How does a small protein grip a surface where charged side chains, exposed backbone and greasy patches lie side by side? This site on a bacterial isochorismatase poses that problem: a minibinder must cover the nonpolar groups while finding partners for the polar ones it shields from water.

Target sequence: MKYAVLTNDLQYDLVNKNEDRIAAVEAFTPKMVSFLDTMRENDVSIIHLQLINLEDDPKAERYGDFLPVTKGSKGAEILPEFLHEKDIIMEKNKDSGFFETNLDETLKKLGVDTIIITGMQTQICVQTTAADGFFRGYNVIVPEDAVVSAKAEDKERALKWLGSYCAKIMSIEEICNSISKNEDISFDGVAIP

Starting binder: KMSYSELFEIADALGLDSAQIRRLVLLVLKAAGNDDSDSDSYEIDMPDDDILQIVRDFVESLQ

Backbone model:
Amino acid sequence: MKYAVLTNDLQYDLVNKNEDRIAAVEAFTPKMVSFLDTMRENDVSIIHLQLINLEDDPKAERYGDFLPVTKGSKGAEILPEFLHEKDIIMEKNKDSGFFETNLDETLKKLGVDTIIITGMQTQICVQTTAADGFFRGYNVIVPEDAVVSAKAEDKERALKWLGSYCAKIMSIEEICNSISKNEDISFDGVAIP
Amino acid sequence: KMSYSELFEIADALGLDSAQIRRLVLLVLKAAGNDDSDSDSYEIDMPDDDILQIVRDFVESLQ
Repeated sequence: MKYAVLTNDLQYDLVNKNEDRIAAVEAFTPKMVSFLDTMRENDVSIIHLQLINLEDDPKAERYGDFLPVTKGSKGAEILPEFLHEKDIIMEKNKDSGFFETNLDETLKKLGVDTIIITGMQTQICVQTTAADGFFRGYNVIVPEDAVVSAKAEDKERALKWLGSYCAKIMSIEEICNSISKNEDISFDGVAIP
Repeated sequence: KMSYSELFEIADALGLDSAQIRRLVLLVLKAAGNDDSDSDSYEIDMPDDDILQIVRDFVESLQ
């Protein structure tokens, strides 16, 4: 198996939206930083999906006077604790990292067949990217302890749906153990409708 | 009124790291109240002078 880790929306405007989201990200950060470091040590590519809202997108009117995560804004910057100079940064304009991006082409050039979907929010960008990757023929892993939602019930609902159809739900520890031992992860039984 | 993205720029210029920025934002959110979770606005709902006082007090607390 050839792995890549995809991160979603680890950006100043998106993390700092409200108290619940800030608290959830604060709790997640040490484990996520350690996970990304372990993946880089095992030659797993890290791709950061950076959400950029376009001013001419119809959804822009929903934000009133201030559109978050605009190109070049501080709010659009990825939090530096998750970054490394080796990492790939890929701009997206919608929830799925695959939608109208070069993500599929990039993964194919890297020889990736298995994607590990992380970041926030579990029920939005994580869930949509994971489902899209599954439809494109990737093996999909969602680490239950590398995804964030402001509300626990939203995370639980999304993981239950993903695990029932599109993805294998695992822990960071299980993923790290399999990769460090050079053991393939089984996807038997995933997506049997 | 000031946006949260403008607050991040001010905080970055003062040398605050991302963890310190999160703590500063929590102080600003609490002072502004939890109004308007239904708003699509990222504007800080309080006067600029009050925001800047919170920033000054926070920076002084780090010394």

All structures and binding outcomes here are computed, and none is measured. Mutations are always in the binder, and each mutant is made from, and compared with, the best design so far.

## Mutant 1: E9R

Is E9R predicted to impair binding to the target?

Prediction: No, binding is left intact. In the binder's first helix, either glutamate or arginine rests against target K74. Tolerance of the reversed charge suggests that this contact depends little on electrostatics. The starting design stays.

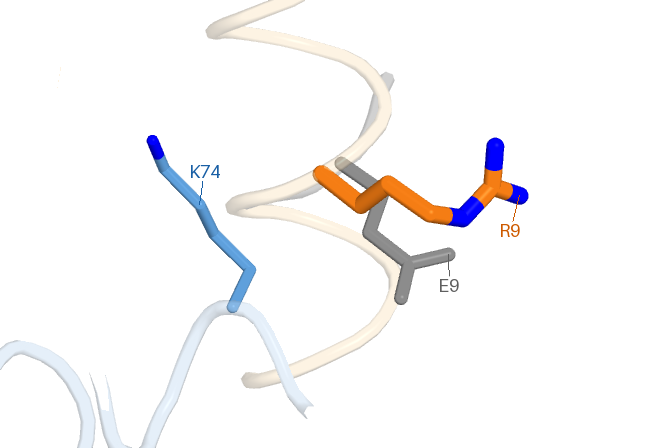
E9R beside target K74, with the old side chain gray, the new one orange and target residues blue. In every panel, a dashed line is a polar contact in that particular model; some don't hold up in repeat predictions, and the text doesn't count them.

## Mutant 2: D12P

If we swap in D12P, should the binder hold the target any differently?

Prediction: Yes, it holds far less well. Binder D12, in the first helix, forms a salt bridge with target K74, which proline only grazes. Losing the charge pair probably hurts, and proline, lacking a backbone NH, may also strain the helix. D12 is retained.

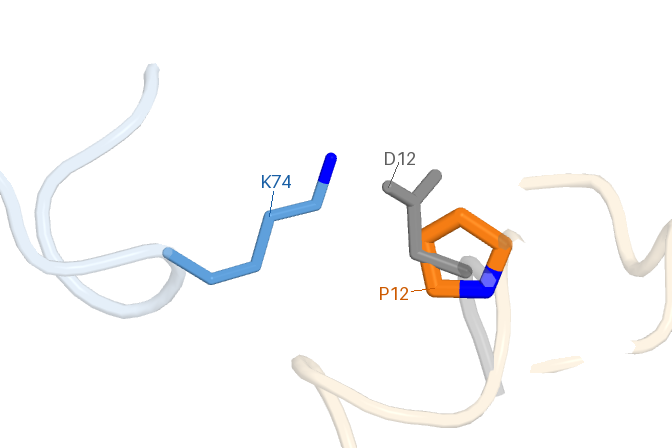
D12P beside target K74.

## Mutant 3: E6M

What would you expect E6M to do to binding strength, if anything?

Prediction: Probably nothing. Binder E6, also in the first helix, only brushes target F66, and methionine finds no lasting partner, so little seems to be at stake. The mutation is not kept.

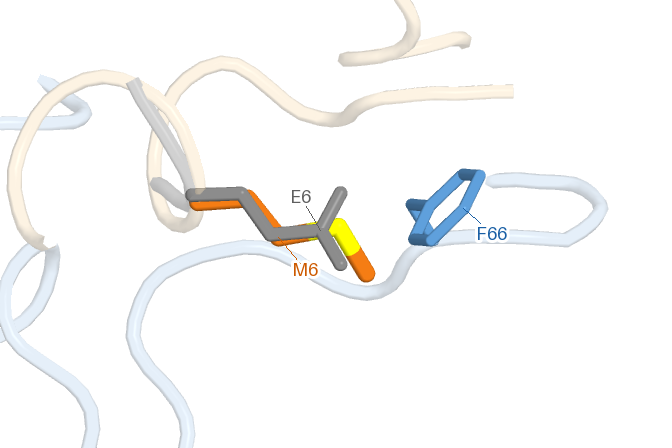
E6M with target F66.

## Mutant 4: L29R

What is the expected consequence of L29R for binding?

Prediction: Improvement. In the binder's second helix, leucine lies against target N18 and E19. Arginine instead rests on target K17 and hydrogen-bonds to the backbone of N16 and K17. A long hydrogen-bond donor likely suits this polar stretch better than a hydrocarbon does. L29R is carried forward.

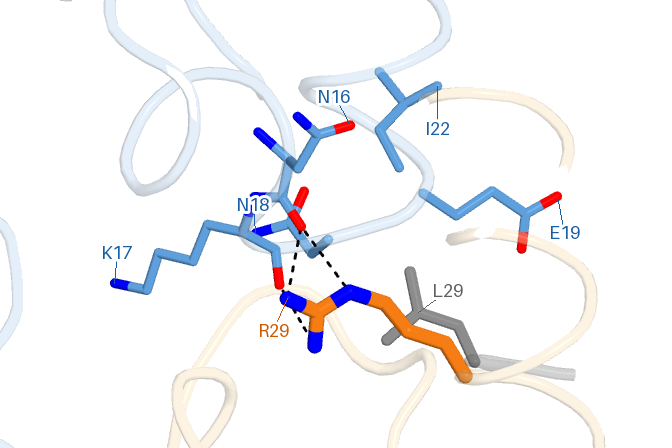
L29R among target N16, K17, N18, E19 and I22.

## Mutant 5: R22L

Is R22L modelled as a poorer binder than the best design so far?

Prediction: Yes, a far poorer binder. From the second helix, binder R22 leans on target I22 and forms salt bridges with target E26 and E81. Leucine exchanges these for contact with target V15, which apparently cannot make up for abandoning the acids. R22 stays.

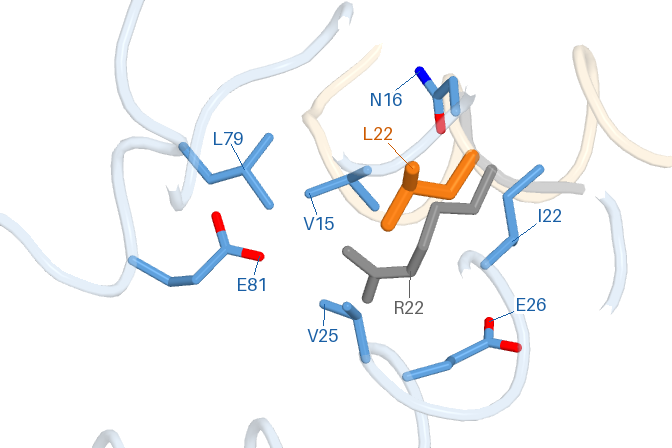
R22L with target V15, I22, E26 and E81.

## Mutant 6: Y42W

Is Y42W expected to impair binding?

Prediction: No, binding is about the same. This binder loop residue nestles among target D13, K17, Y63 and P68. The larger tryptophan keeps those neighbours and also reaches target F66, without evident benefit. This mutant is set aside.

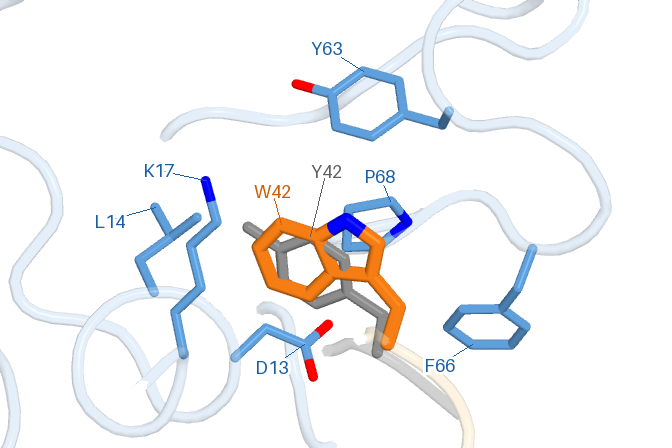
Y42W among target D13, K17, Y63, F66 and P68.

## Mutant 7: V25T+Y42W

With V25T+Y42W swapped in, does the modelled grip change?

Prediction: Yes, the binder holds on better. In its second helix, valine touches target N16 and I22, whereas threonine keeps only N16. Binder W42 has the same partners as the tyrosine. Meanwhile, target E19 gains a salt bridge with binder K30 and a backbone hydrogen bond with binder D35.

Since Y42W alone is neutral, V25T seems to matter, by itself or together with tryptophan. Its hydroxyl may suit the polar surroundings. Both mutations are carried forward.

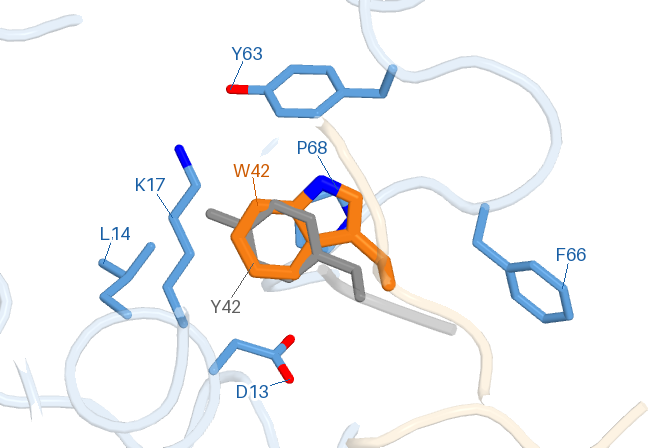
Y42W in the double mutant, with target D13, K17, Y63, F66 and P68.

## Mutant 8: K30R+D50E

What, if anything, should K30R+D50E do to binding strength?

Prediction: Probably nothing. Arginine preserves the salt bridge from the binder's second helix to target E19. Binder position 50, in the third helix, has no stable contact with the target as either acid. Neither mutation is kept.

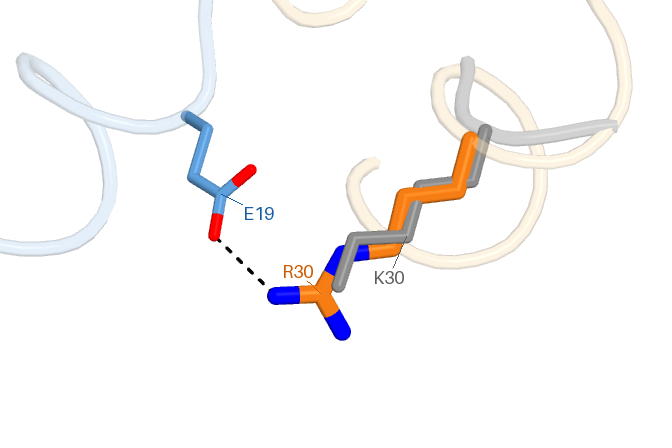
K30R beside target E19.

## Mutant 9: L26F

Which verdict describes the predicted effect of L26F on binding?

Prediction: Decline. Both side chains reach from the second helix to target E19 and I22. With phenylalanine, however, binder D35 loses its backbone hydrogen bond to target E19, and binder R22 loses contact with target V15. The bulky ring may shift how the binder sits, at a cost that new contacts elsewhere do not repay. L26 stays.

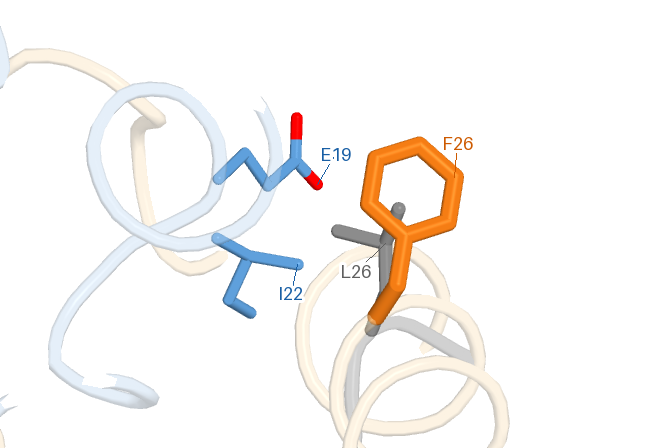
L26F with target E19 and I22.

## Mutant 10: F8I+D35A

Should F8I+D35A be a poorer binder than the best design so far?

Prediction: No, an equivalent binder. From the first helix, binder F8 spans target Y12, D13, N16, K74 and G75, while isoleucine reaches only Y12 and K74. In the binder's loop, A35 keeps the backbone bond to target E19 and removes a negative charge near that acid. A loss and a gain may cancel. Neither mutation is adopted.

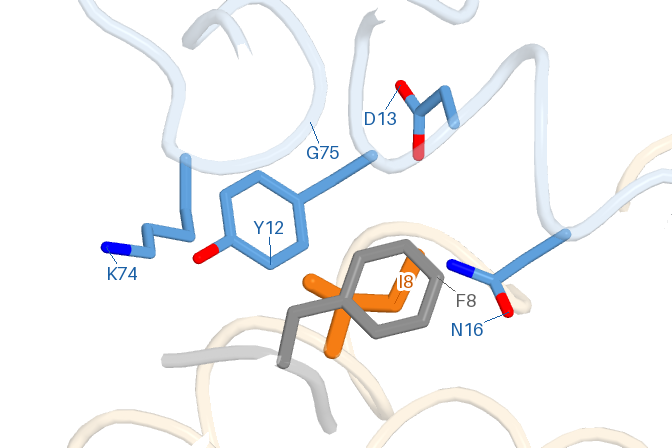
F8I among target Y12, D13, N16, K74 and G75.

## Mutant 11: N34Q

Does N34Q impair the computed binding?

Prediction: No, it improves binding. Binder N34, in a loop, has no persistent target partner, and the longer glutamine only skims target K17. The contacts do not explain the gain. N34Q is carried forward.

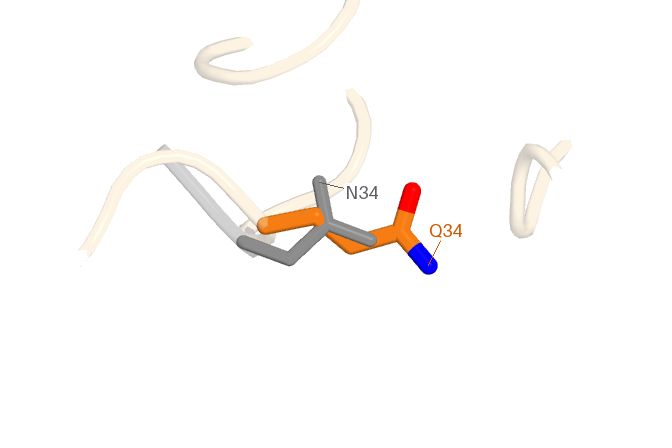
N34Q, with no target residue close enough to be drawn.

## Mutant 12: F8L+D36T

If we introduce F8L+D36T, is the predicted hold any different?

Prediction: Yes, it is much weaker. Leucine gives up the ring's contacts with target D13, N16 and G75, and binder S5 trades its hydrogen bonds to the backbone of target K74 and G75 for one to target D13. Binder loop position 36 hardly meets target N18 before or after. F8L is thus the likelier cause, though it is not tested alone. Both mutations are dropped.

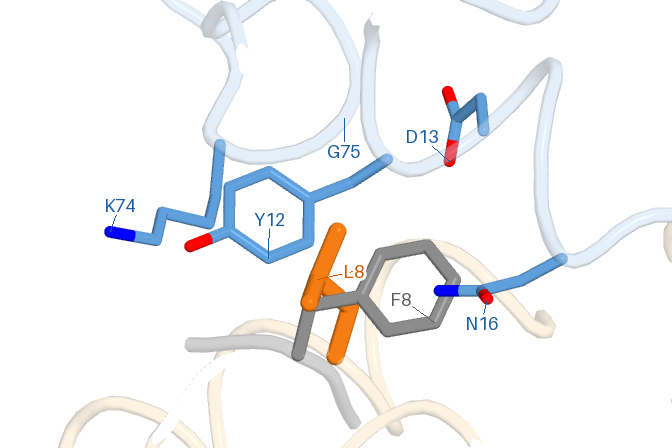
F8L among target Y12, D13, N16, K74 and G75.

## Mutant 13: K30R

What would you expect K30R alone to do to binding strength?

Prediction: Probably nothing. Lysine and arginine each pair with target E19, suggesting that either shape of positive side chain serves here. Binder K30 stays.

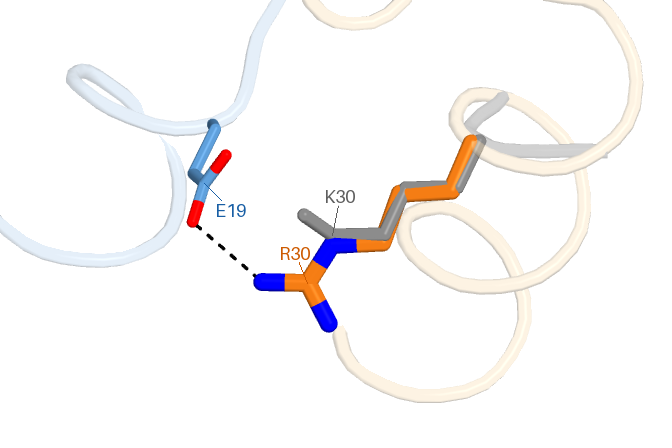
The single mutation K30R beside target E19.

## Mutant 14: D12S+E43Y

What should D12S+E43Y mean for binding?

Prediction: Decline, and a steep one. Binder S12 hydrogen-bonds to target K74 but cannot form the salt bridge. In the binder's loop, Y43 keeps contact with target F66, adds contact with target D65 and bonds to its backbone. Given D12P, the lost charge pair is the natural suspect, although the tyrosine cannot be cleared. Neither mutation is kept.

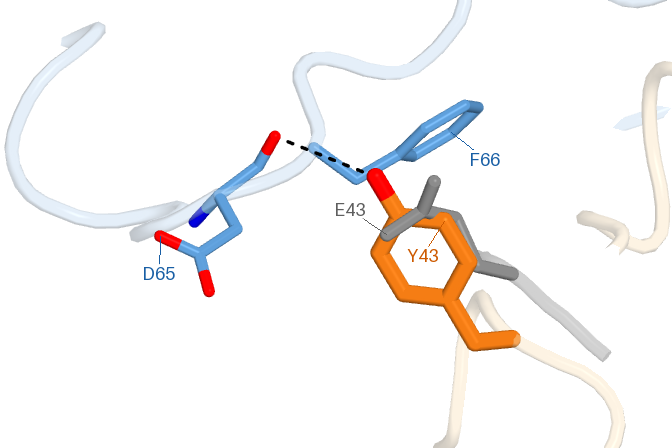
E43Y beside target D65 and F66.

## Mutant 15: E43A

Is E43A expected to bind more poorly than the best design so far?

Prediction: No, it binds about equally well. Alanine loses the glutamate's contact with target F66, while its backbone hydrogen-bonds to target D65. The glutamate side chain therefore looks dispensable, which fits the suspicion about D12S. E43A is not adopted.

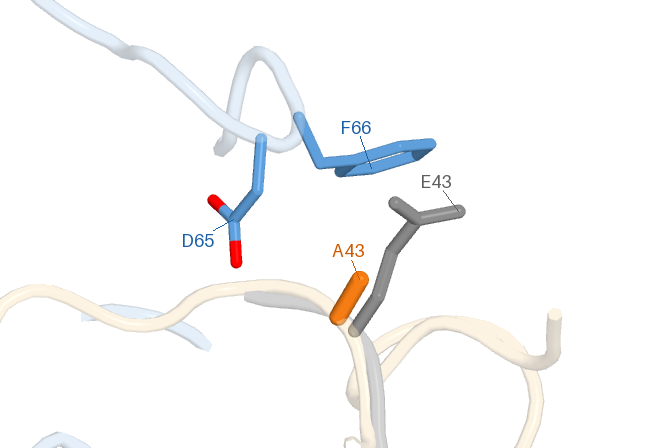
E43A beside target D65 and F66.

## Mutant 16: F8I

Is F8I alone predicted to impair binding?

Prediction: Yes, binding is impaired. Isoleucine again misses target D13, N16 and G75, and binder S5 loses its bonds to the target backbone. The broad ring probably fills this spot better than a branched chain can. The neutral result for F8I+D35A may reflect compensation by D35A, although that mutant also lacks N34Q. F8 stays.

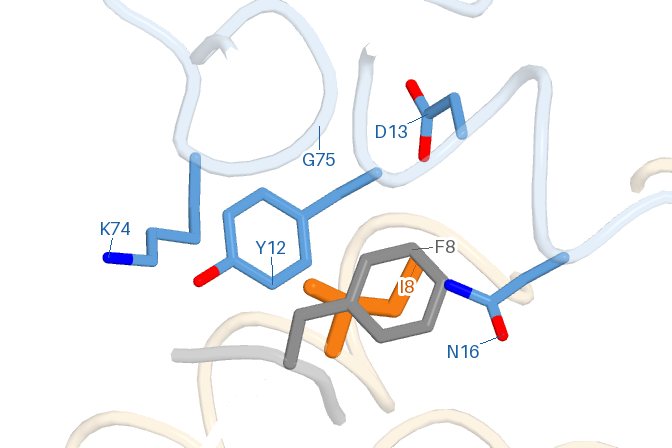
The single mutation F8I among target Y12, D13, N16, K74 and G75.

## Mutant 17: E9A+S37A

If we swap in E9A+S37A, should the binder hold on any differently?

Prediction: Not really; it holds as before. Binder A9 still touches target K74. Binder S37, in a loop, rests on target D20 and makes a backbone hydrogen bond to target N18, whereas alanine only grazes target N18, D20 and K151. The serine's contacts seem to add little. Neither mutation is kept.

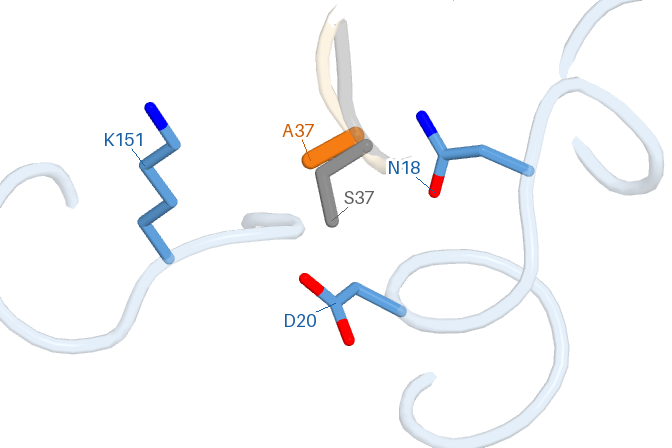
S37A with target N18, D20 and K151.

## What this target wants

The best design overall is mutant 11, which carries V25T+L29R+N34Q+Y42W. It is predicted to bind far better than the starting design, and its interface is modelled with confidence.

Final binder: KMSYSELFEIADALGLDSAQIRRLTLLVRKAAGQDDSDSDSWEIDMPDDDILQIVRDFVESLQ

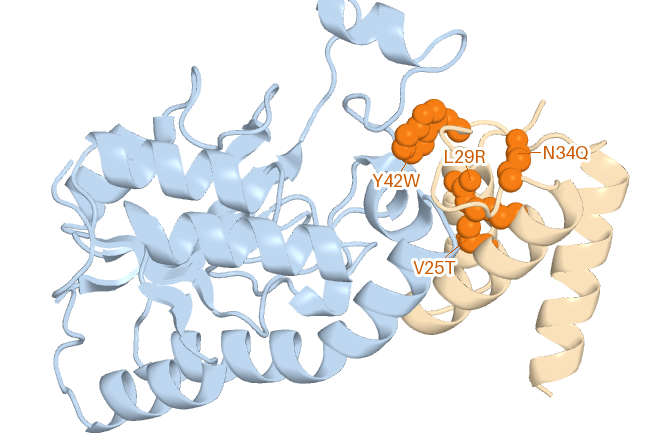
The whole final complex, with the target pale blue, the binder pale orange and side chains that differ from the start as orange spheres.

The predictions favor a binder whose first helix offers an aromatic ring at position 8, against target Y12 and its neighbours, and an acid at 12 for target K74. On the second helix, they favor arginine at 22 for target E26 and E81, leucine at 26, and arginine at 29 for the backbone of target N16 and K17. Threonine at binder position 25 together with tryptophan at 42 is also favored, as is glutamine at 34, for unclear reasons.

Binder position 30 accepts either lysine or arginine opposite target E19, and positions 6, 9, 37, 43 and 50 each tolerate at least one substitution without predicted gain. The predictions argue against shrinking the binder's ring at 8 to an aliphatic chain, removing the charges at 12 or 22, and enlarging 26 to phenylalanine.